# Designing a minibinder against LivG, substitution by substitution

The starting design is a minibinder of 94 residues in three helices. Its target is LivG, a probable ATP-binding protein for branched-chain amino acid transport. All structures and binding outcomes here are computer predictions, not measurements.

Target sequence: MGLLNLTGVTKRFEGLVAVDNVDMELEKREIKGLIGPNGAGKTTLFNCISGVIPPTDGKIEFQGEDITNKSSDSICKLGIGRTFQIVRPLPEMTVFENVLTGVYFGREDSISEEESHREVLDHLDFVGLKKEKNDLAKNLPLADRRLLEIARALATNPHLLLLDEVVSGLNQTEIKEAVQLIEKIREELNVTILWIEHVMSAIFETVDRVAVLSGGRMISEGTPQKIAQDEKVVDAYLGEEYI

Starting design: MSDKEKLEAIYADILEAFQNAYPILVELLAAKNTDDETLRAIARISKGVTDEDDLNKYVKRFRAGIEEQIKEAEKKLKELLDKLQEIEKELEKQ

The predicted pose of the binder on its target:
Amino acid sequence: MGLLNLTGVTKRFEGLVAVDNVDMELEKREIKGLIGPNGAGKTTLFNCISGVIPPTDGKIEFQGEDITNKSSDSICKLGIGRTFQIVRPLPEMTVFENVLTGVYFGREDSISEEESHREVLDHLDFVGLKKEKNDLAKNLPLADRRLLEIARALATNPHLLLLDEVVSGLNQTEIKEAVQLIEKIREELNVTILWIEHVMSAIFETVDRVAVLSGGRMISEGTPQKIAQDEKVVDAYLGEEYI
Amino acid sequence: MSDKEKLEAIYADILEAFQNAYPILVELLAAKNTDDETLRAIARISKGVTDEDDLNKYVKRFRAGIEEQIKEAEKKLKELLDKLQEIEKELEKQ
Repeated sequence: MGLLNLTGVTKRFEGLVAVDNVDMELEKREIKGLIGPNGAGKTTLFNCISGVIPPTDGKIEFQGEDITNKSSDSICKLGIGRTFQIVRPLPEMTVFENVLTGVYFGREDSISEEESHREVLDHLDFVGLKKEKNDLAKNLPLADRRLLEIARALATNPHLLLLDEVVSGLNQTEIKEAVQLIEKIREELNVTILWIEHVMSAIFETVDRVAVLSGGRMISEGTPQKIAQDEKVVDAYLGEEYI
Repeated sequence: MSDKEKLEAIYADILEAFQNAYPILVELLAAKNTDDETLRAIARISKGVTDEDDLNKYVKRFRAGIEEQIKEAEKKLKELLDKLQEIEKELEKQ
């Protein structure tokens, strides 16, 4: 039985069906990539899974529980953590304070101030940002902002981590470092990962399987090797490189 | 590419931008609803602040910053929504 199960998930916005009858299953400890061209429905699907917006139709189950219409805060407390592409909600907050919001806002448990301080430092150390703890989040280089997004999501103690383009804009050295961190998260924290990127090349060696969305529909799913050669995927990107 | 296909592509891009911006507003509204004692705890933990006037200044600054960001997020979302509605009307004419 899968950790996350989507059955016929559909999301409409007026005249556009952004996600169209999507079925997907995610197993415990799996790292699954979700790719597709712009407008394919990737972010809308994440918004449905994380409870930011309810699907128009279909069912979402997490750990055997129907979460289809639960609020985002309830879903986060159930163990679905998510990165956000923009660390703008608290731009004058320090790196430390950003991670602390994950501890206080994303969990139900009561925690002492002393224990909160230790947990934040541990999460920052885990992603390699402990020295930057007092820097303003808005002043971080892009690569460090990506690491901060991950640390904040981890502070909610997730069982499933939704990564939203966390390597976008990074150079090859930075991508390698981020990928190593993501492998460490799966192995050391026993976390299942669903990972949106625009193209597979950044995540090819890390993901176990890849799902491809186009026009709101799942058009292919398989190993990275299968997807790299799938003509339906080539056609969906209109000749643009996705490997 | 037909005029309809061009409008549909623009609509998809704007919809994606809207969906990327929407969670930011949801998070900001949650932060706005955080009680003062939680914000004071954050100040004590993160900055070692114990003085009551300094704690109150932190809370006030935090809330002012959140309110400013909410206004910006609402403005951006409204602009994107207005554009989506305009394109929907144009697509109905096609």

Binder helix 1 runs past target Leu16, Asn38, Thr43, Val52 and Phe84. Helix 2 sits on the target's helical surface around Phe96, Leu100 and Tyr104, forming salt bridges with Glu97 and Glu113. Helix 3 meets the target loop containing Pro89 and Leu90.

Each design is made from, and compared with, the best one so far, called the parent. Substitutions are always in the binder.

## 1. E16I and F62M

Binder Glu16 rests on target Asn38, hydrogen-bonds to the Gly39 backbone and lies near the like-charged Glu165. Binder Phe62 contacts target Leu90. What happens with isoleucine at 16 and methionine at 62?

Result: The pair is predicted to be damaging, and no reliable pose emerges. Losing either the hydrogen bond or the aromatic ring could be responsible.

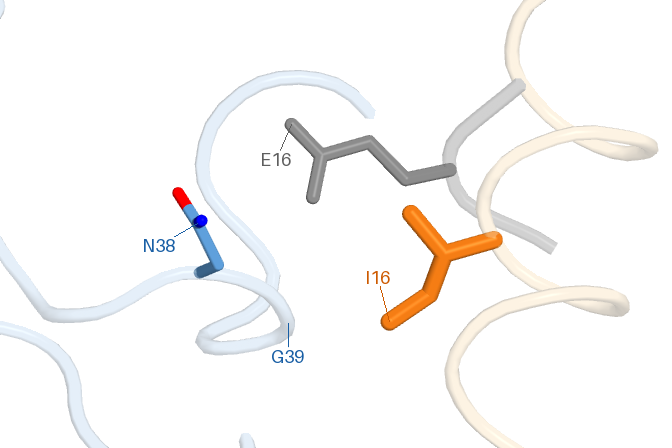
E16I beside target Asn38 and Gly39, with the old side chain gray, the new one orange and target residues blue. The close-ups each come from a single predicted structure, whose polar contacts are dashed; the text follows the consensus of the predictions, so the two can differ.

## 2. K47L

Lys47, on binder helix 2, forms a salt bridge with target Glu97. How does leucine fare there?

Result: Leucine is predicted to be damaging, leaving the binder's placement uncertain. A hydrocarbon side chain cannot pair with a carboxylate, which probably explains the loss.

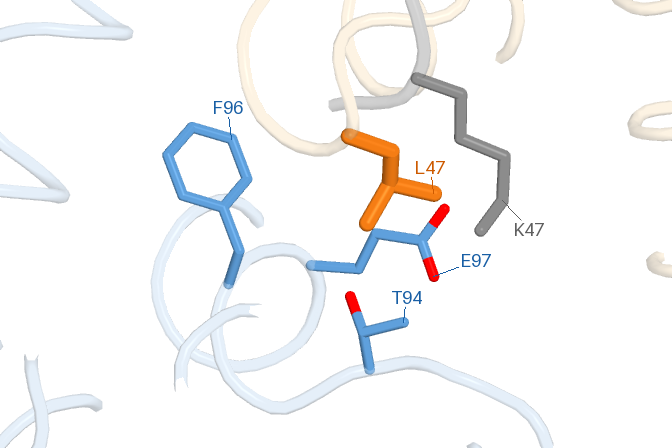
K47L laid onto the parent's pose, with target Thr94, Phe96 and Glu97.

## 3. K47M

Methionine is unbranched and flexible, like lysine. What if it replaces binder Lys47, the partner of target Glu97?

Result: This too is predicted to be damaging, with no dependable pose. Methionine keeps much of lysine's shape, so both substitutions point to the positive charge as what matters.

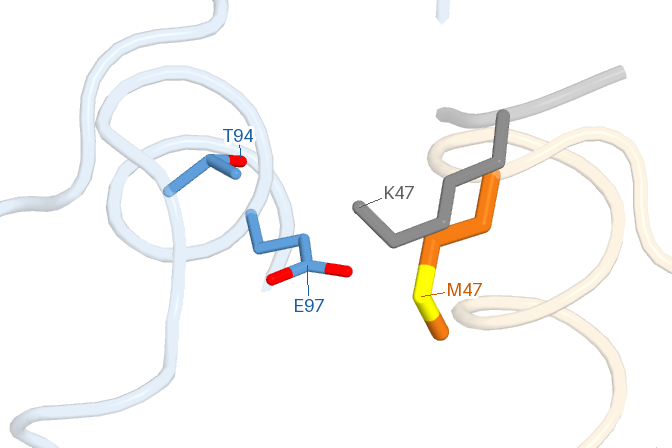
K47M near target Thr94 and Glu97.

## 4. I66F

Ile66, on binder helix 3, leans against target Pro89. What does a larger, aromatic side chain do?

Result: Phenylalanine is predicted to be tolerated, and the parent is kept. The ring contacts target Leu90 instead, apparently trading one hydrophobic contact for a comparable one.

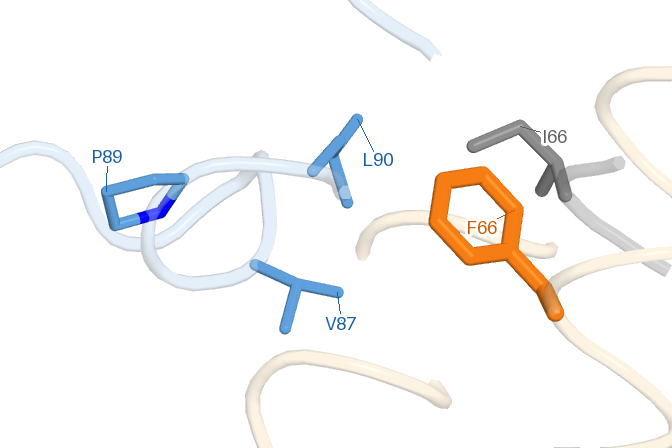
I66F with target Val87, Pro89 and Leu90.

## 5. D13N and E88R

Binder Asp13 only grazes target Asn38, and binder Glu88 only grazes target Gly15. What follows from neutralizing the first charge and reversing the second?

Result: The prediction is that the pair is damaging, and the binder has no clear placement. Such faint contacts do not explain this.

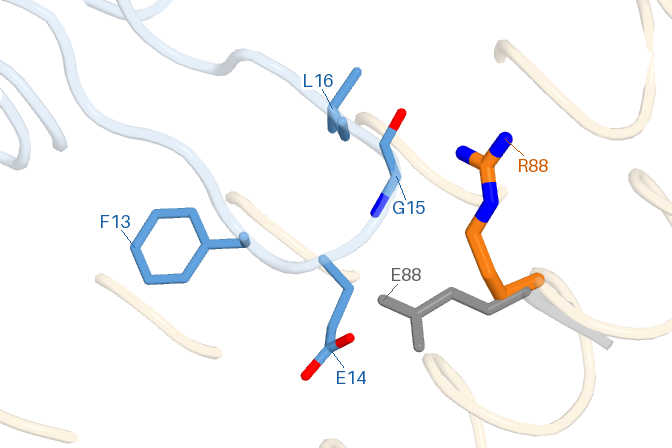
E88R laid onto the parent's pose, beside target Phe13, Glu14, Gly15 and Leu16.

## 6. E16F and Y58W

Binder Glu16 hydrogen-bonds to the backbone of target Gly39, while Tyr58, on helix 3, lightly brushes target Glu97. How do large aromatics fare at both positions?

Result: Together they are predicted to be damaging, with no trustworthy pose. Both hydrophobic replacements of Glu16 give up its hydrogen bond, but each comes with a second substitution, so the cause stays open.

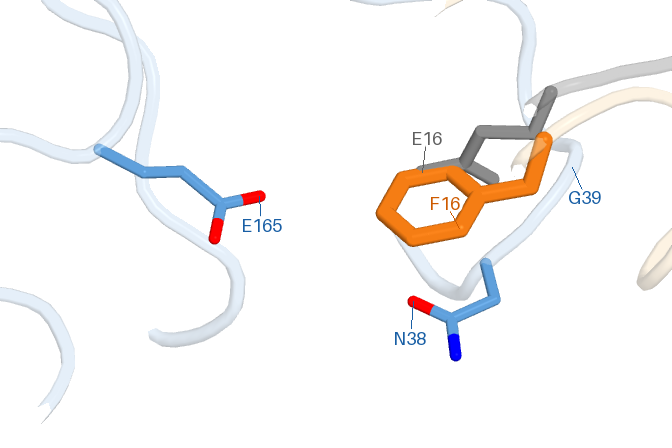
E16F near target Asn38, Gly39 and Glu165.

## 7. L15K and Q69E

Binder Leu15 lies against target Leu16, and binder Gln69 skims target Arg88, Pro89 and Leu90. What is the effect of charging both positions?

Result: A damaging effect is predicted, and the pose becomes uncertain. Lysine may suit the hydrophobic contact poorly, though the glutamate could also contribute.

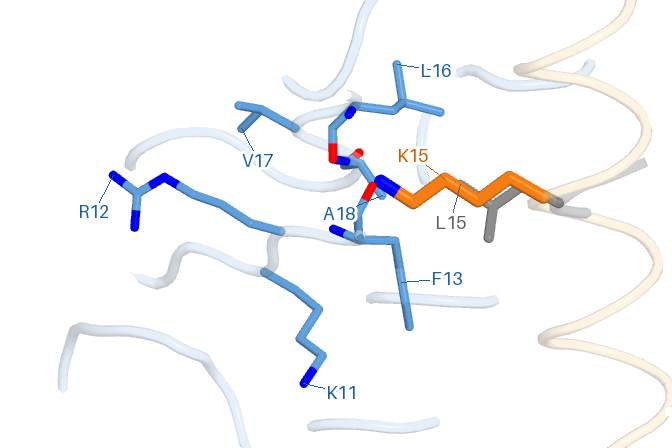
L15K laid onto the parent's pose, near target Phe13, Leu16 and Ala18.

## 8. Q19M

Gln19, on binder helix 1, makes only glancing contact with target Thr43, Thr44 and Asn47. What does methionine, similar in length but nonpolar, do here?

Result: Methionine is predicted to be strongly advantageous, and this design becomes the parent. Met19 nestles against target Phe13, Thr44 and Ile53, with a backbone hydrogen bond to Asn47. It probably fills a largely hydrophobic site that an amide suits poorly.

Nearby, binder Tyr11 gains contacts with target Phe13 and Gly15, including a hydrogen bond to the Gly15 backbone. Binder Glu16 is no longer close to target Glu165, and binder Asn20 loses its hydrogen bond to target Thr43.

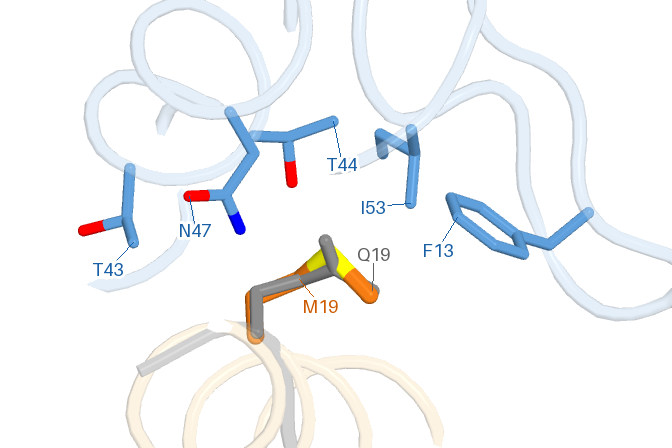
Q19M among target Phe13, Thr43, Thr44, Asn47 and Ile53.

## 9. P23D

Pro23, on binder helix 1, sits against target Val52 and Phe84. How does aspartate compare?

Result: It is predicted to be severely damaging, and no convincing pose is found. A likely reason is that these nonpolar neighbors offer nothing to a carboxylate drawn out of water.

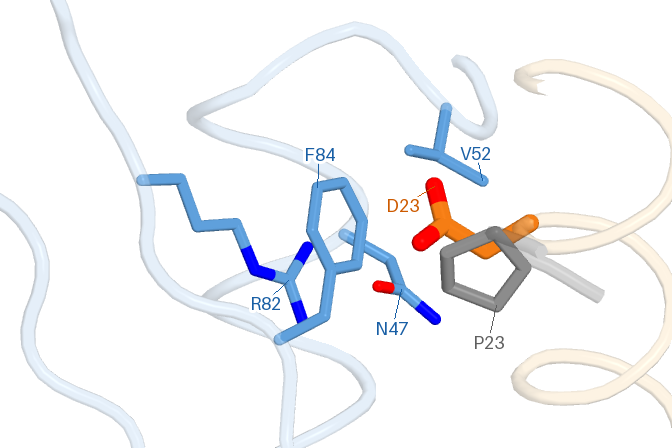
P23D laid onto the parent's pose, with target Asn47, Val52, Arg82 and Phe84.

## 10. Y11R

Binder Tyr11 covers target Phe13, Gly15 and Leu16 and hydrogen-bonds to the Gly15 backbone. What changes with arginine?

Result: The substitution is predicted to be highly damaging. Arg11 keeps only the contact with target Leu16, and binder Tyr58 loses a hydrogen bond to target Glu97. Tyrosine's flat ring and hydroxyl seem to fit this turn better than a flexible, charged chain.

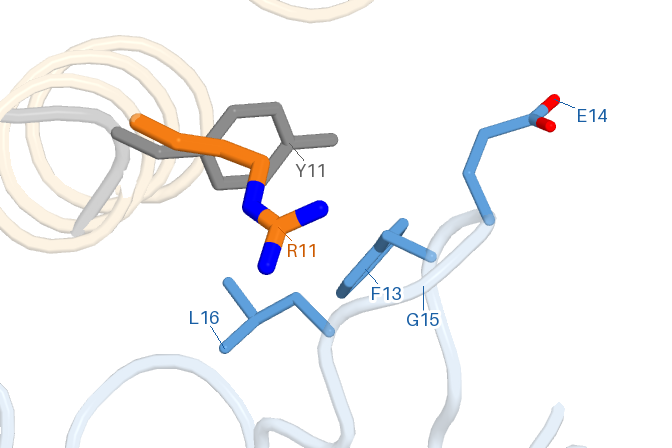
Y11R beside target Phe13, Glu14, Gly15 and Leu16.

## 11. M19F and I45K

Binder Met19 contacts target Phe13, Thr44 and Ile53. Ile45, on helix 2, sits among target Phe96, Leu100, Tyr104, Glu113 and His117. What do phenylalanine at 19 and lysine at 45 do together?

Result: They are predicted to be very damaging, leaving no reliable pose. The rigid ring may crowd one site, or lysine may bury a charge in the other. This design cannot separate the two.

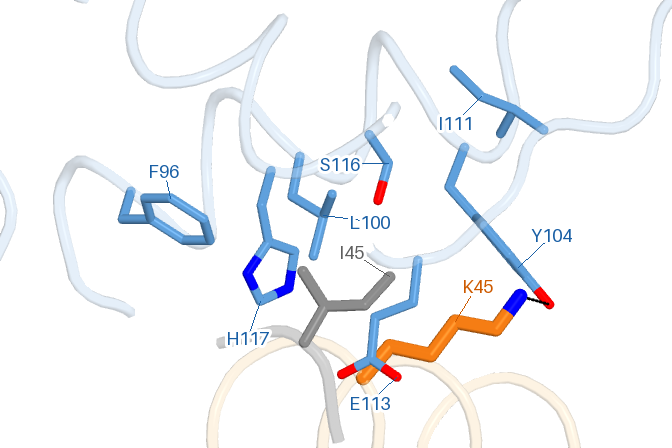
I45K with target Phe96, Leu100, Tyr104, Glu113 and His117.

## 12. S46R

Binder Ser46 lies against target Phe96 and Glu97, hydrogen-bonding to the latter. How does a long, positive side chain fare beside this glutamate?

Result: Arginine is predicted to be severely damaging, and the binder's position is unresolved. Although the charges are complementary, there is probably too little room for it.

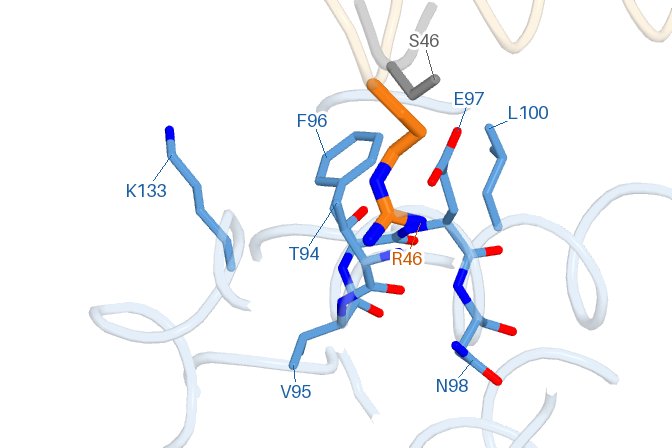
S46R laid onto the parent's pose, near target Thr94, Phe96, Glu97 and Leu100.

## 13. N20I and Y22K

On helix 1, binder Asn20 just reaches target Thr43, while binder Tyr22 rests on target Val52 and Ile53. What comes of isoleucine at 20 and lysine at 22?

Result: The pair is predicted to be tolerated, and the parent stays. Ile20 only brushes target Thr43 and Gln85. Lys22 keeps both of tyrosine's contacts, plausibly through the hydrocarbon part of its chain.

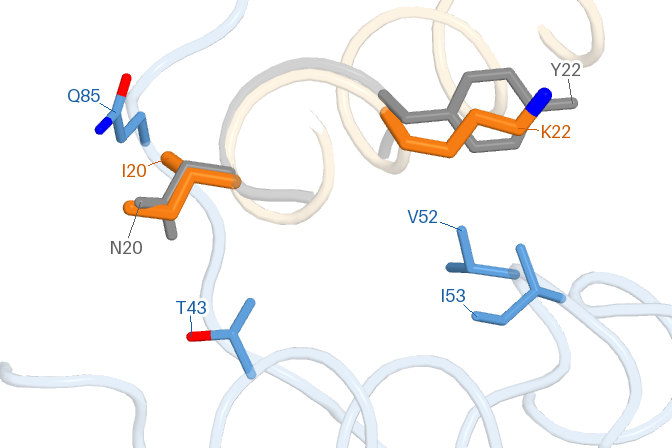
Y22K and N20I with target Thr43, Val52, Ile53 and Gln85.

## 14. N20R and I45V

Binder Asn20 has only its faint contact with target Thr43, whereas binder Ile45 is surrounded by target Phe96, Leu100, Tyr104, Glu113 and His117. What if the first becomes arginine and the second shrinks to valine?

Result: The combination is predicted to be advantageous and becomes the new parent. Arg20 forms salt bridges with target Asp164 and Glu165. Val45 keeps isoleucine's contacts except target Tyr104, which binder Ile42 picks up.

Binder Arg44 and Gln69 gain packing on target Glu113 and Arg88, respectively. Binder Leu15 loses target Leu16, and binder Ser46 loses its hydrogen bond. The new salt bridges are a plausible source of the gain, but neither substitution is tested alone.

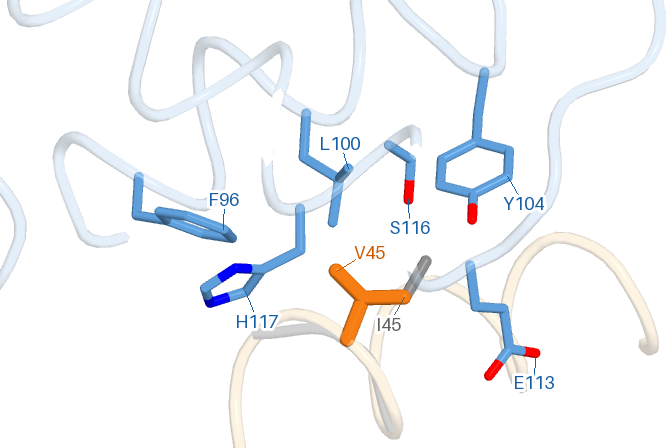
I45V among target Phe96, Leu100, Tyr104, Glu113, Ser116 and His117.

## 15. P23F

In the current parent, binder Pro23 contacts target Val52. What does phenylalanine do in its place?

Result: It is predicted to be highly damaging. The binder adopts another pose, with Phe23 against target Ser72, Asp73, Cys76 and Phe105. Since aspartate also fares badly, hydrophobicity alone seems insufficient: proline's compact shape, or its effect on the helix, may matter.

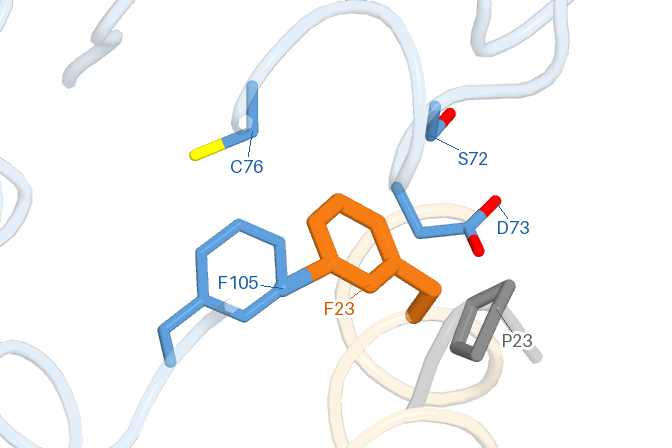
P23F with the parent laid onto the new pose, near target Ser72, Asp73, Cys76 and Phe105.

## 16. G65L and E90Q

On helix 3, binder Gly65 scarcely meets target Pro89, and binder Glu90 has no lasting target contact. What do leucine at 65 and glutamine at 90 change?

Result: Both together are predicted to be tolerated, so the parent is retained. Leu65 reaches target Glu92 and binder Phe62 gains target Met93, while Gln90 still makes no stable contact. Binder Gln69 loses its hold on target Arg88, and binder Ser46 its packing on target Glu97. Gains and losses appear to cancel.

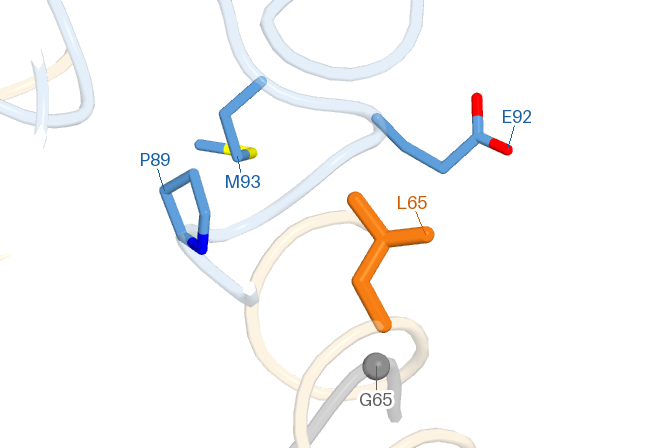
G65L near target Pro89, Glu92 and Met93.

## 17. A31Y and G65L

Ala31, on binder helix 1, touches target Phe105, and binder Gly65 grazes target Pro89. What happens when both are enlarged?

Result: The larger side chains are predicted to be tolerated, without displacing the parent. Tyr31 contacts target Leu90, Thr101 and Phe105 and hydrogen-bonds to Thr101, while Leu65 meets target Glu92 and Met93. However, binder Phe62 shifts from target Leu90 to Met93, and binder Gln69 from target Arg88 to Pro91. The new contacts seem to come at the expense of old ones.

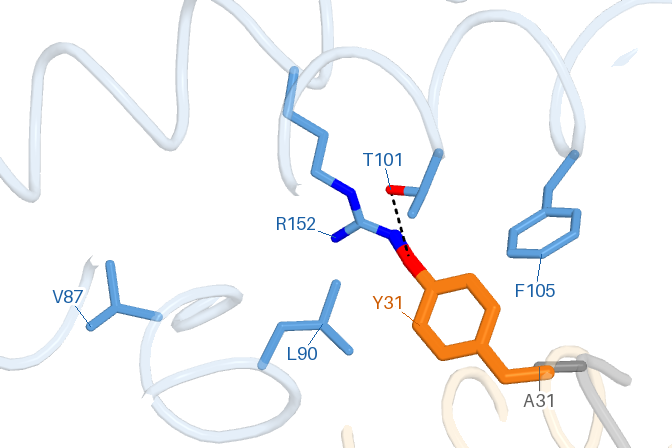
A31Y with target Val87, Leu90, Thr101, Phe105 and Arg152.

## 18. L39I and S46A

On helix 2, binder Leu39 contacts target Phe105, and binder Ser46 lies against target Phe96 and Glu97. How do isoleucine and alanine compare?

Result: This pair is predicted to be tolerated, and the parent stands. Ile39 has no consistent target contact, while Ala46 keeps both of serine's. Set beside S46R, this suggests that small size matters more at 46 than a hydroxyl.

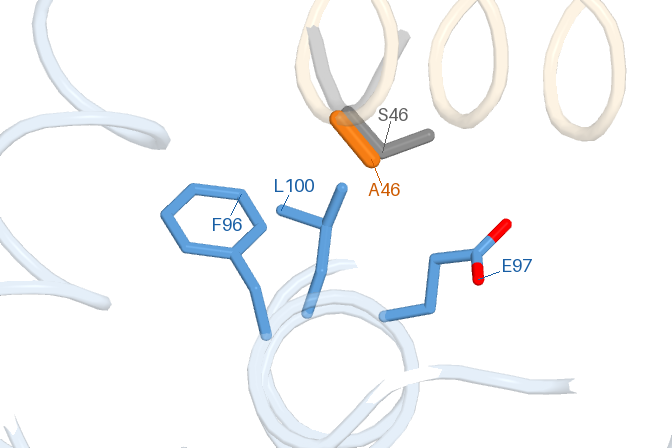
S46A beside target Phe96, Glu97 and Leu100.

## The best design

Design 14 is the best overall, carrying Q19M, N20R and I45V. It is predicted to bind far better than the starting design, with a confidently modelled interface.

Final sequence: MSDKEKLEAIYADILEAFMRAYPILVELLAAKNTDDETLRAIARVSKGVTDEDDLNKYVKRFRAGIEEQIKEAEKKLKELLDKLQEIEKELEKQ

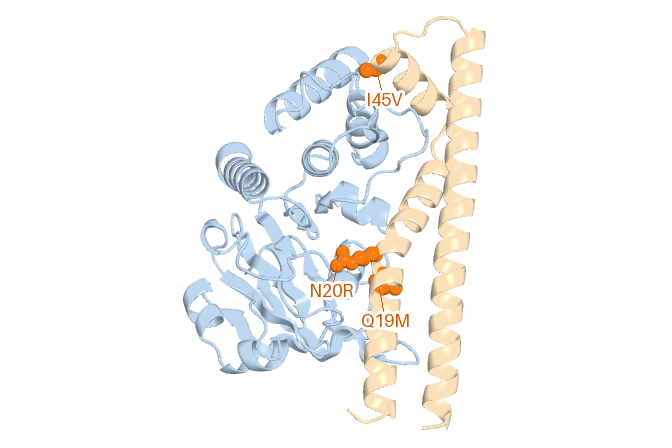
The final complex, with the target pale blue, the binder pale orange and the side chains that differ from the start as orange spheres.

## What this target wants from a binder

On binder helix 1, the predictions favor tyrosine at 11 against target Gly15 and Leu16, methionine at 19 against target Phe13 and Thr44, and proline at 23 against target Val52. Arginine at 20, pairing with target Asp164 and Glu165, is favored in combination with Val45.

On helix 2, they favor a branched hydrophobic residue at 45 against target Phe96 and Leu100, a small residue at 46, and lysine at 47 for target Glu97. Binder Thr38 and Ile42 cover target Tyr104 and Phe105, and binder Arg44 pairs with target Glu113, though these three positions are untested. Helix 3 lays hydrophobic residues at 62 and 66 on the target's Pro89 and Leu90 loop, where added bulk at 65 or 66 brings no predicted gain.

The predictions argue against arginine at 11 or 46, aspartate or phenylalanine at 23, and uncharged hydrophobic residues at 47. Less certainly, because these come only in pairs, they also disfavor lysine at 15 or 45, hydrophobic replacements for Glu16, and phenylalanine at 19.